# Designing a minibinder for an Aeromonas DUF4417 protein

The target is a DUF4417 domain-containing protein from Aeromonas.

Target sequence: MRRNLVSDLLVDHFNPSLFAPDDDYEAALWRGLGKWQPGQALHHFVDDYRHEVCFRRPEDGLARALVSPFVVAPDYTVYTDDPEPLAAYNVWRSAVVASFWAAHGVQVVPSVSFHSSFSTYVQPGSVVAVRAPRSADRDSWTVDLLDAVSAVSPGRILVFGRAFDLQIRFPFTFIPLLRTS

Starting minibinder: MEEFREQVKQAYRSMKGSSSLKKQIENIEKIDPEAAKKLREAKDDEEAFVDAFMEFASKLLEQ

Folding the sequences together gives this model.
């Protein structure tokens, strides 16, 4: 009888309250799932299908996270056109996975979701991470970023990607991504 | 589990002496003070550190 598609390991994390302290994140060697090796910092700015396992089989994601000095939480995509329940679900399950890893001693940086529910899972002052926009999208991305994080008042925003002249009131640092790293 | 142990060895070698390792032990202390104590005592002994970490992690990764 199939009654619950969510792992029992996650049930205590259904109401997340995430916080990442500041640290020397820019000094770390960051890799995406495809190129990551144990001891390197891990980000999930990859296609959703690559980190679906973090929610579906959370023990597998935990094993990688436990041997990473820093982890950016999975980024489950939210589209402007998504029905509100789907958008809320994707924001929520990113936070659930992050909470699960943090509860097991992983230093987890919340991944910004461009949805109003993001700030409800993140404590004020937390460090947060976001993927940098394509050049053509920089202005709209900046507005959307501020909308997503203003209630968090982040201690620093880690922007993964190519640096550009970003004009925002919150502290930030660019962390390079190679093409797909 | 044998592959995971090798991953722990690789991670230890990469993180030894870093602020990241110290912070990770502090985070573990919040949830398992005994594990954190063993890890701290073993911070300069790879085999002892890996053994302590595997003991901690196996409790989390079992079904």

All structures and binding effects here are predictions from computer-generated interfaces, not measurements.

## 1. Met15 to Ile

Met15, on the binder's first helix, rests against target Gly39 and Pro69. With Ile there, predicted binding is far weaker, and the mutant has no reliable placement on the target. Both residues are hydrophobic, but the shorter, branched Ile probably cannot match the flexible reach of Met.

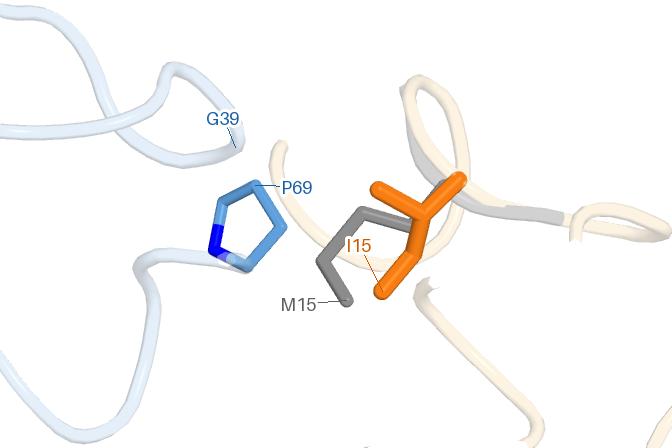
Met15 to Ile, overlaid on the earlier pose near Gly39 and Pro69, with the old side chain gray, the new one orange and target residues blue. Dashes in these pictures mark polar contacts in a single prediction; the text goes by what most predictions agree on, which may be fewer bonds.

## 2. Asn27 to Lys

Binder Asn27, on the second helix, lies against target Gly105. Changing it to Lys is predicted to impair binding severely, leaving the docking uncertain. A compact, neutral amide may fit beside this loop more easily than a long, charged chain.

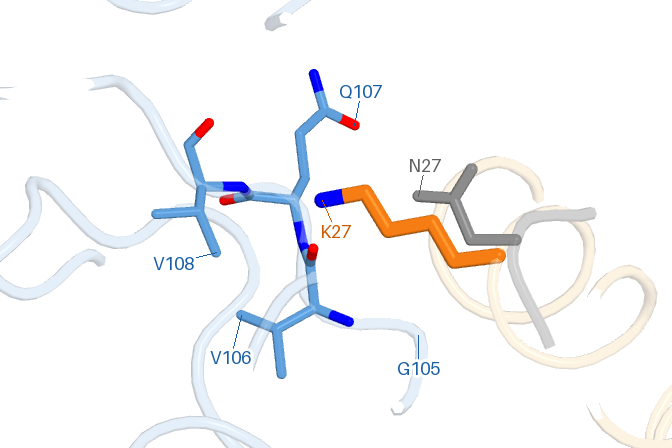
Asn27 to Lys, overlaid on the earlier pose beside target Gly105, Val106, Gln107 and Val108.

## 3. Gln24 to Glu and Leu61 to Gln

Binder Gln24 hydrogen-bonds to the backbone of target Leu66, while Leu61, on the fourth helix, contacts target Leu62, Ala63 and Leu66. The double mutant ranks far lower and finds no convincing pose. Glu cannot donate a hydrogen bond as Gln can, and Gln61 brings polarity to a nonpolar patch. Either could be responsible.

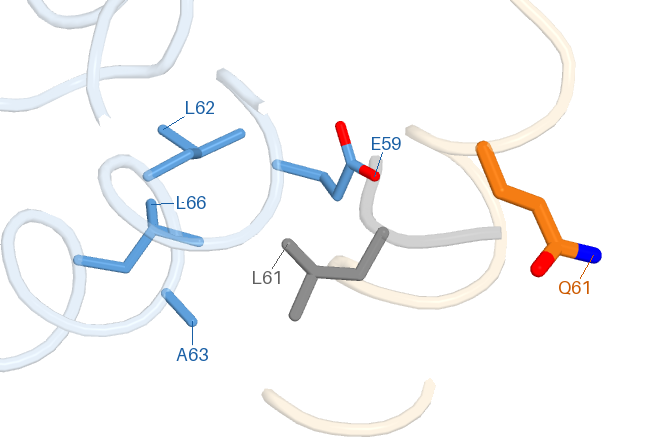
Leu61 to Gln, overlaid on the earlier pose near target Glu59, Leu62, Ala63 and Leu66.

## 4. Leu61 to Val

Here binder Leu61 alone changes, to a smaller hydrophobic residue facing target Leu62, Ala63 and Leu66. The result is a predicted loss. Val61 keeps no consistent contact, which suggests that it is too short to reach the target helix.

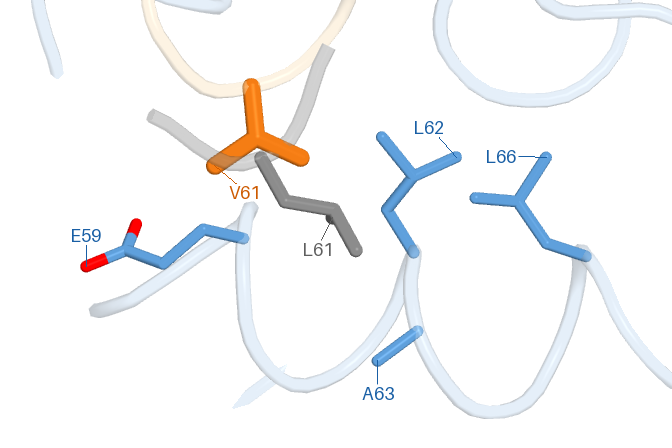
Leu61 to Val, with target Glu59, Leu62, Ala63 and Leu66.

## 5. Phe4 to Leu

The ring of Phe4, on the binder's first helix, covers target Ala63 and Val67. The Leu mutant is greatly inferior by the score, and its position on the target is unresolved. These small target side chains may need a broad, flat partner.

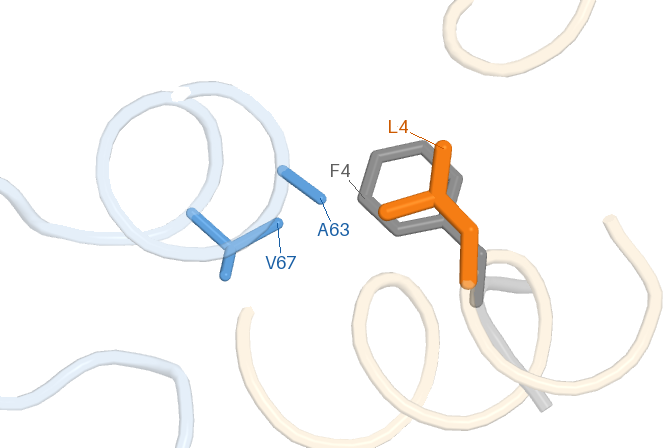
Phe4 to Leu, with target Ala63 and Val67.

## 6. Phe4 to Ile and Ile28 to Leu

This mutant replaces the binder's ring over target Ala63 and Val67, along with second-helix Ile28, which only grazes target Gly105. Predicted binding is much weaker, with no dependable pose. Losing the ring is a plausible cause, given the Leu4 result, but the mutation at 28 may contribute.

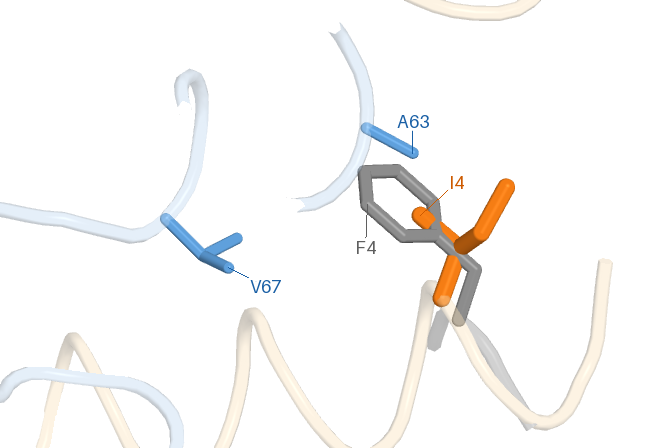
Phe4 to Ile, overlaid on the earlier pose near target Ala63 and Val67.

## 7. Leu61 to Asp

Asp puts a negative charge where binder Leu61 meets target Leu62, Ala63 and Leu66. The mutant ranks lower. Asp61 makes no lasting contact, although binder Leu60 picks up target Leu62. A short carboxylate is probably ill suited to this nonpolar surface, and nearby target Glu59 may repel it.

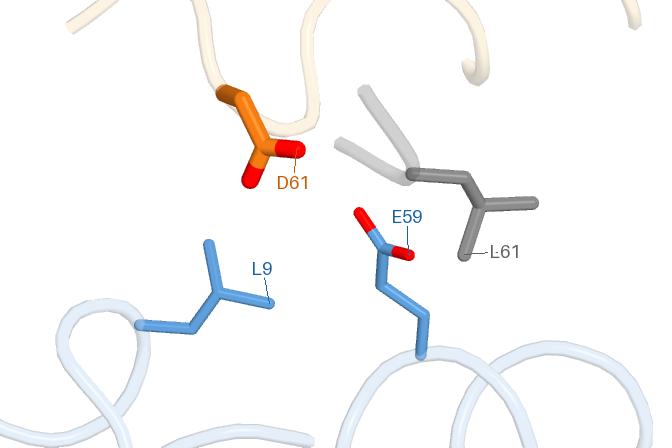
Leu61 to Asp, with the old binder overlaid on the new pose and target Leu9 and Glu59 drawn.

## 8. Leu61 to Arg

Arg offers a long, positive side chain in place of binder Leu61 and its contacts with target Leu62, Ala63 and Leu66. It is predicted to impair binding. Arg61 merely brushes target Glu59 and Ala63, forming no salt bridge. Together with Val and Asp, this suggests that the site needs both length and a hydrophobic tip. The starting sequence remains the working design.

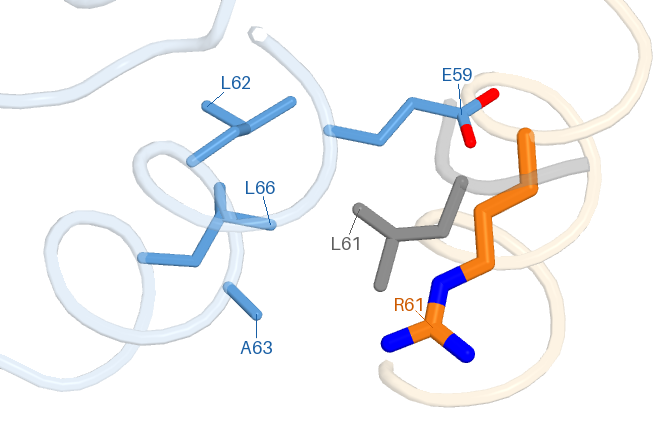
Leu61 to Arg, with target Glu59, Leu62, Ala63 and Leu66.

## 9. Leu60 to Val

Leu60, on the binder's fourth helix, sits against target Leu66 and His104. Shortening it to Val gives a predicted gain, and this mutant becomes the working design.

Val60 keeps His104 and trades Leu66 for target Leu62 and Phe100. Binder Leu61 also reaches target Glu59, while binder Ile31 loses target Ala103. The smaller side chain may let the helix settle more comfortably against the target.

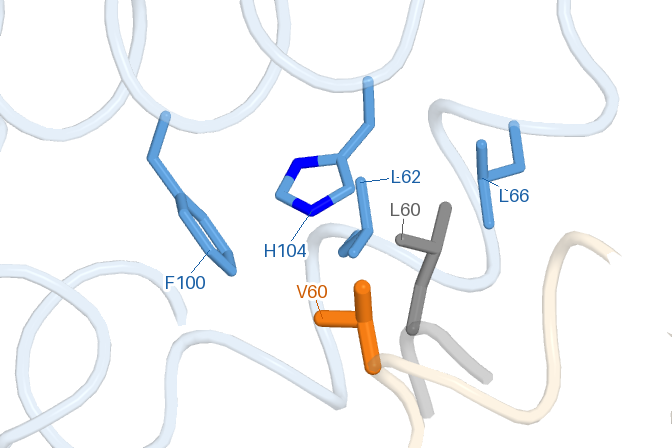
Leu60 to Val, with target Leu62, Leu66, Phe100 and His104.

## 10. Phe4 to Tyr

Tyr adds a hydroxyl to the binder ring that covers target Ala63 and Val67. The mutation is predicted to improve binding and joins Val60 in the working design.

Tyr4 no longer contacts Val67, but it rests on Ala63 and hydrogen-bonds to that residue's backbone. Binder Asn27 also gains a hydrogen bond to the backbone of target Gly105. Tyr likely succeeds by keeping the ring that Leu and Ile lack while adding a polar anchor.

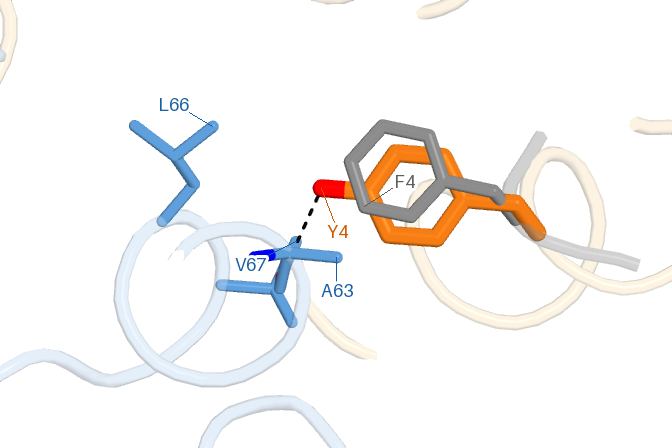
Phe4 to Tyr, with target Ala63, Leu66 and Val67.

## 11. Met15 to Ile

With Tyr4 and Val60 in place, Ile again replaces binder Met15 beside target Gly39 and Pro69. Predicted binding is weaker, though the drop is smaller than before, and Met stays.

Ile15 only skims Gly39. Binder Gln10 also loses target Pro38, and Asn27 loses its hydrogen bond to target Gly105. As before, Ile seems to lack the necessary reach.

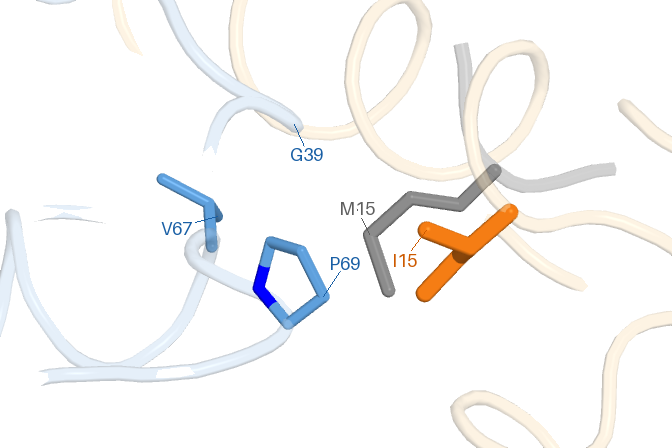
Met15 to Ile, with target Gly39, Val67 and Pro69.

## 12. Ser19 to Lys and Gln24 to Val

Both positions lie on the binder's second helix. Ser19 has no regular target partner, and Gln24 hydrogen-bonds to the backbone of target Leu66. The mutant ranks higher, and both mutations enter the working design.

Lys19 forms a salt bridge with target Asp24, and Val24 settles onto target Pro69. Binder Lys23 gains contacts with target Pro69 and Phe70 and a hydrogen bond to Gln107. Meanwhile, binder Met15 loses Pro69, and Asn27 loses its hydrogen bond to target Gly105. Charge pairing and nonpolar contact with the proline could both help, but neither mutation is tested alone.

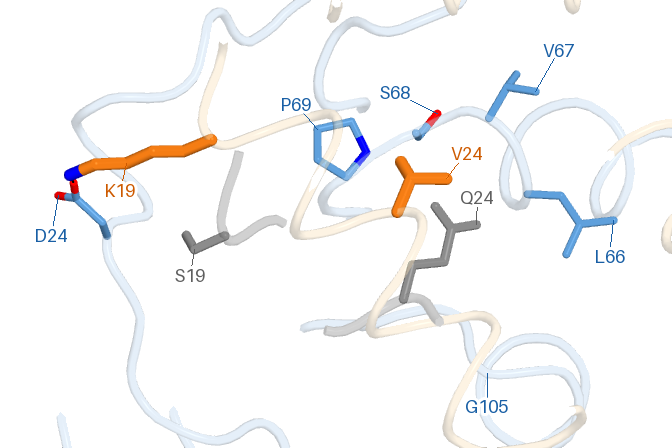
Ser19 to Lys and Gln24 to Val, with target Asp24, Leu66, Val67, Ser68, Pro69 and Gly105.

## 13. Ile31 to Val

Ile31, on the binder's second helix, leans on target His104. Trimming it to Val leaves predicted binding essentially unchanged, so the working design keeps Ile. Val31 touches target His104 and Gly105, and binder Val60 regains target Leu62, a contact that had lapsed. The extra carbon of Ile appears to matter little.

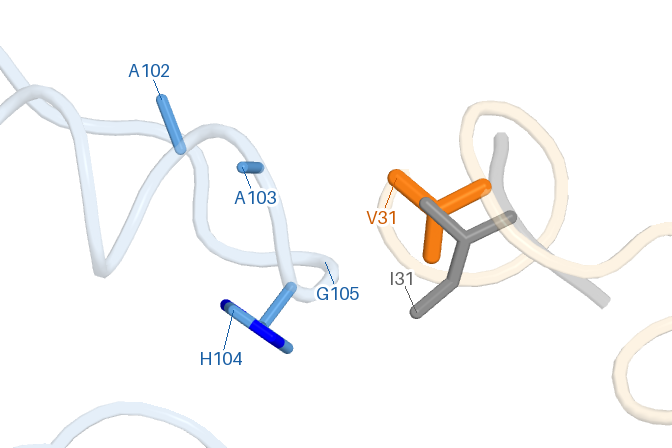
Ile31 to Val, with target Ala102, Ala103, His104 and Gly105.

## 14. Lys30 to Gln

In the working design, second-helix Lys30 lies along target Gly105 and hydrogen-bonds to its backbone. The Gln mutant is inferior by the score and is set aside. Gln30 has no persistent contact, and binder Asn27 loses Gly105, although Ile31 gains it. The shorter, neutral side chain probably holds this backbone less well.

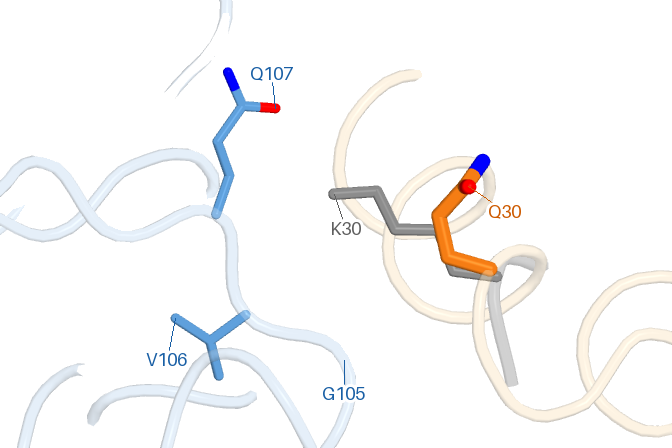
Lys30 to Gln, with target Gly105, Val106 and Gln107.

## 15. Lys30 to Arg

Arg is another long, positive option for binder Lys30, which touches and hydrogen-bonds to target Gly105. The mutant ranks about level with the working design, and Lys stays. Arg30 preserves both interactions, suggesting that the site needs a long, positively charged donor and accepts either residue.

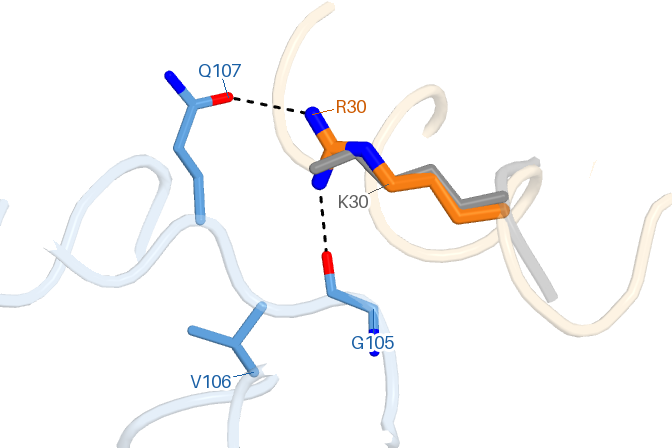
Lys30 to Arg, with target Gly105, Val106 and Gln107.

## The resulting design

The best design is the mutant from step 12, carrying Phe4 to Tyr, Ser19 to Lys, Gln24 to Val and Leu60 to Val. Its predicted binding is far stronger than that of the starting design, and its interface is modelled with confidence.

Final minibinder: MEEYREQVKQAYRSMKGSKSLKKVIENIEKIDPEAAKKLREAKDDEEAFVDAFMEFASKVLEQ

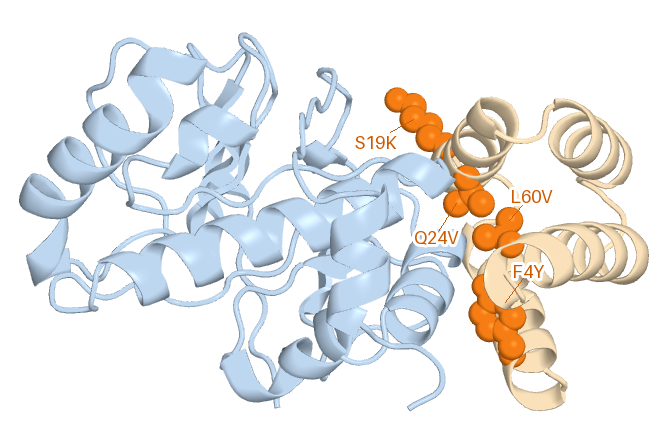
The whole final complex, with the target pale blue, the binder pale orange and the mutated side chains as orange spheres.

## What this target wants from a binder

Along the target helix bearing Leu62, Ala63, Leu66 and Val67, the predictions favor well-fitted hydrophobic side chains. They prefer an aromatic ring at binder position 4, especially Tyr with its hydrogen bond to Ala63, and Leu at 61. Next door at 60, the smaller Val is favored against target His104. Binder Phe53 and Phe56 also cover target Leu66, though neither is varied here.

At the target's loops, the predictions favor Met at binder position 15 beside Gly39, and the combination of Lys19 and Val24, facing Asp24 and Pro69. Binder Lys23, also unvaried, pairs with target Asp23. Around target Gly105 and His104, the binder fares well with Asn at 27, Lys or Arg at 30, and Ile or Val at 31.

The predictions argue against swapping the ring at binder position 4 for an aliphatic chain, shortening or charging position 61, and placing Ile at 15, Lys at 27 or Gln at 30.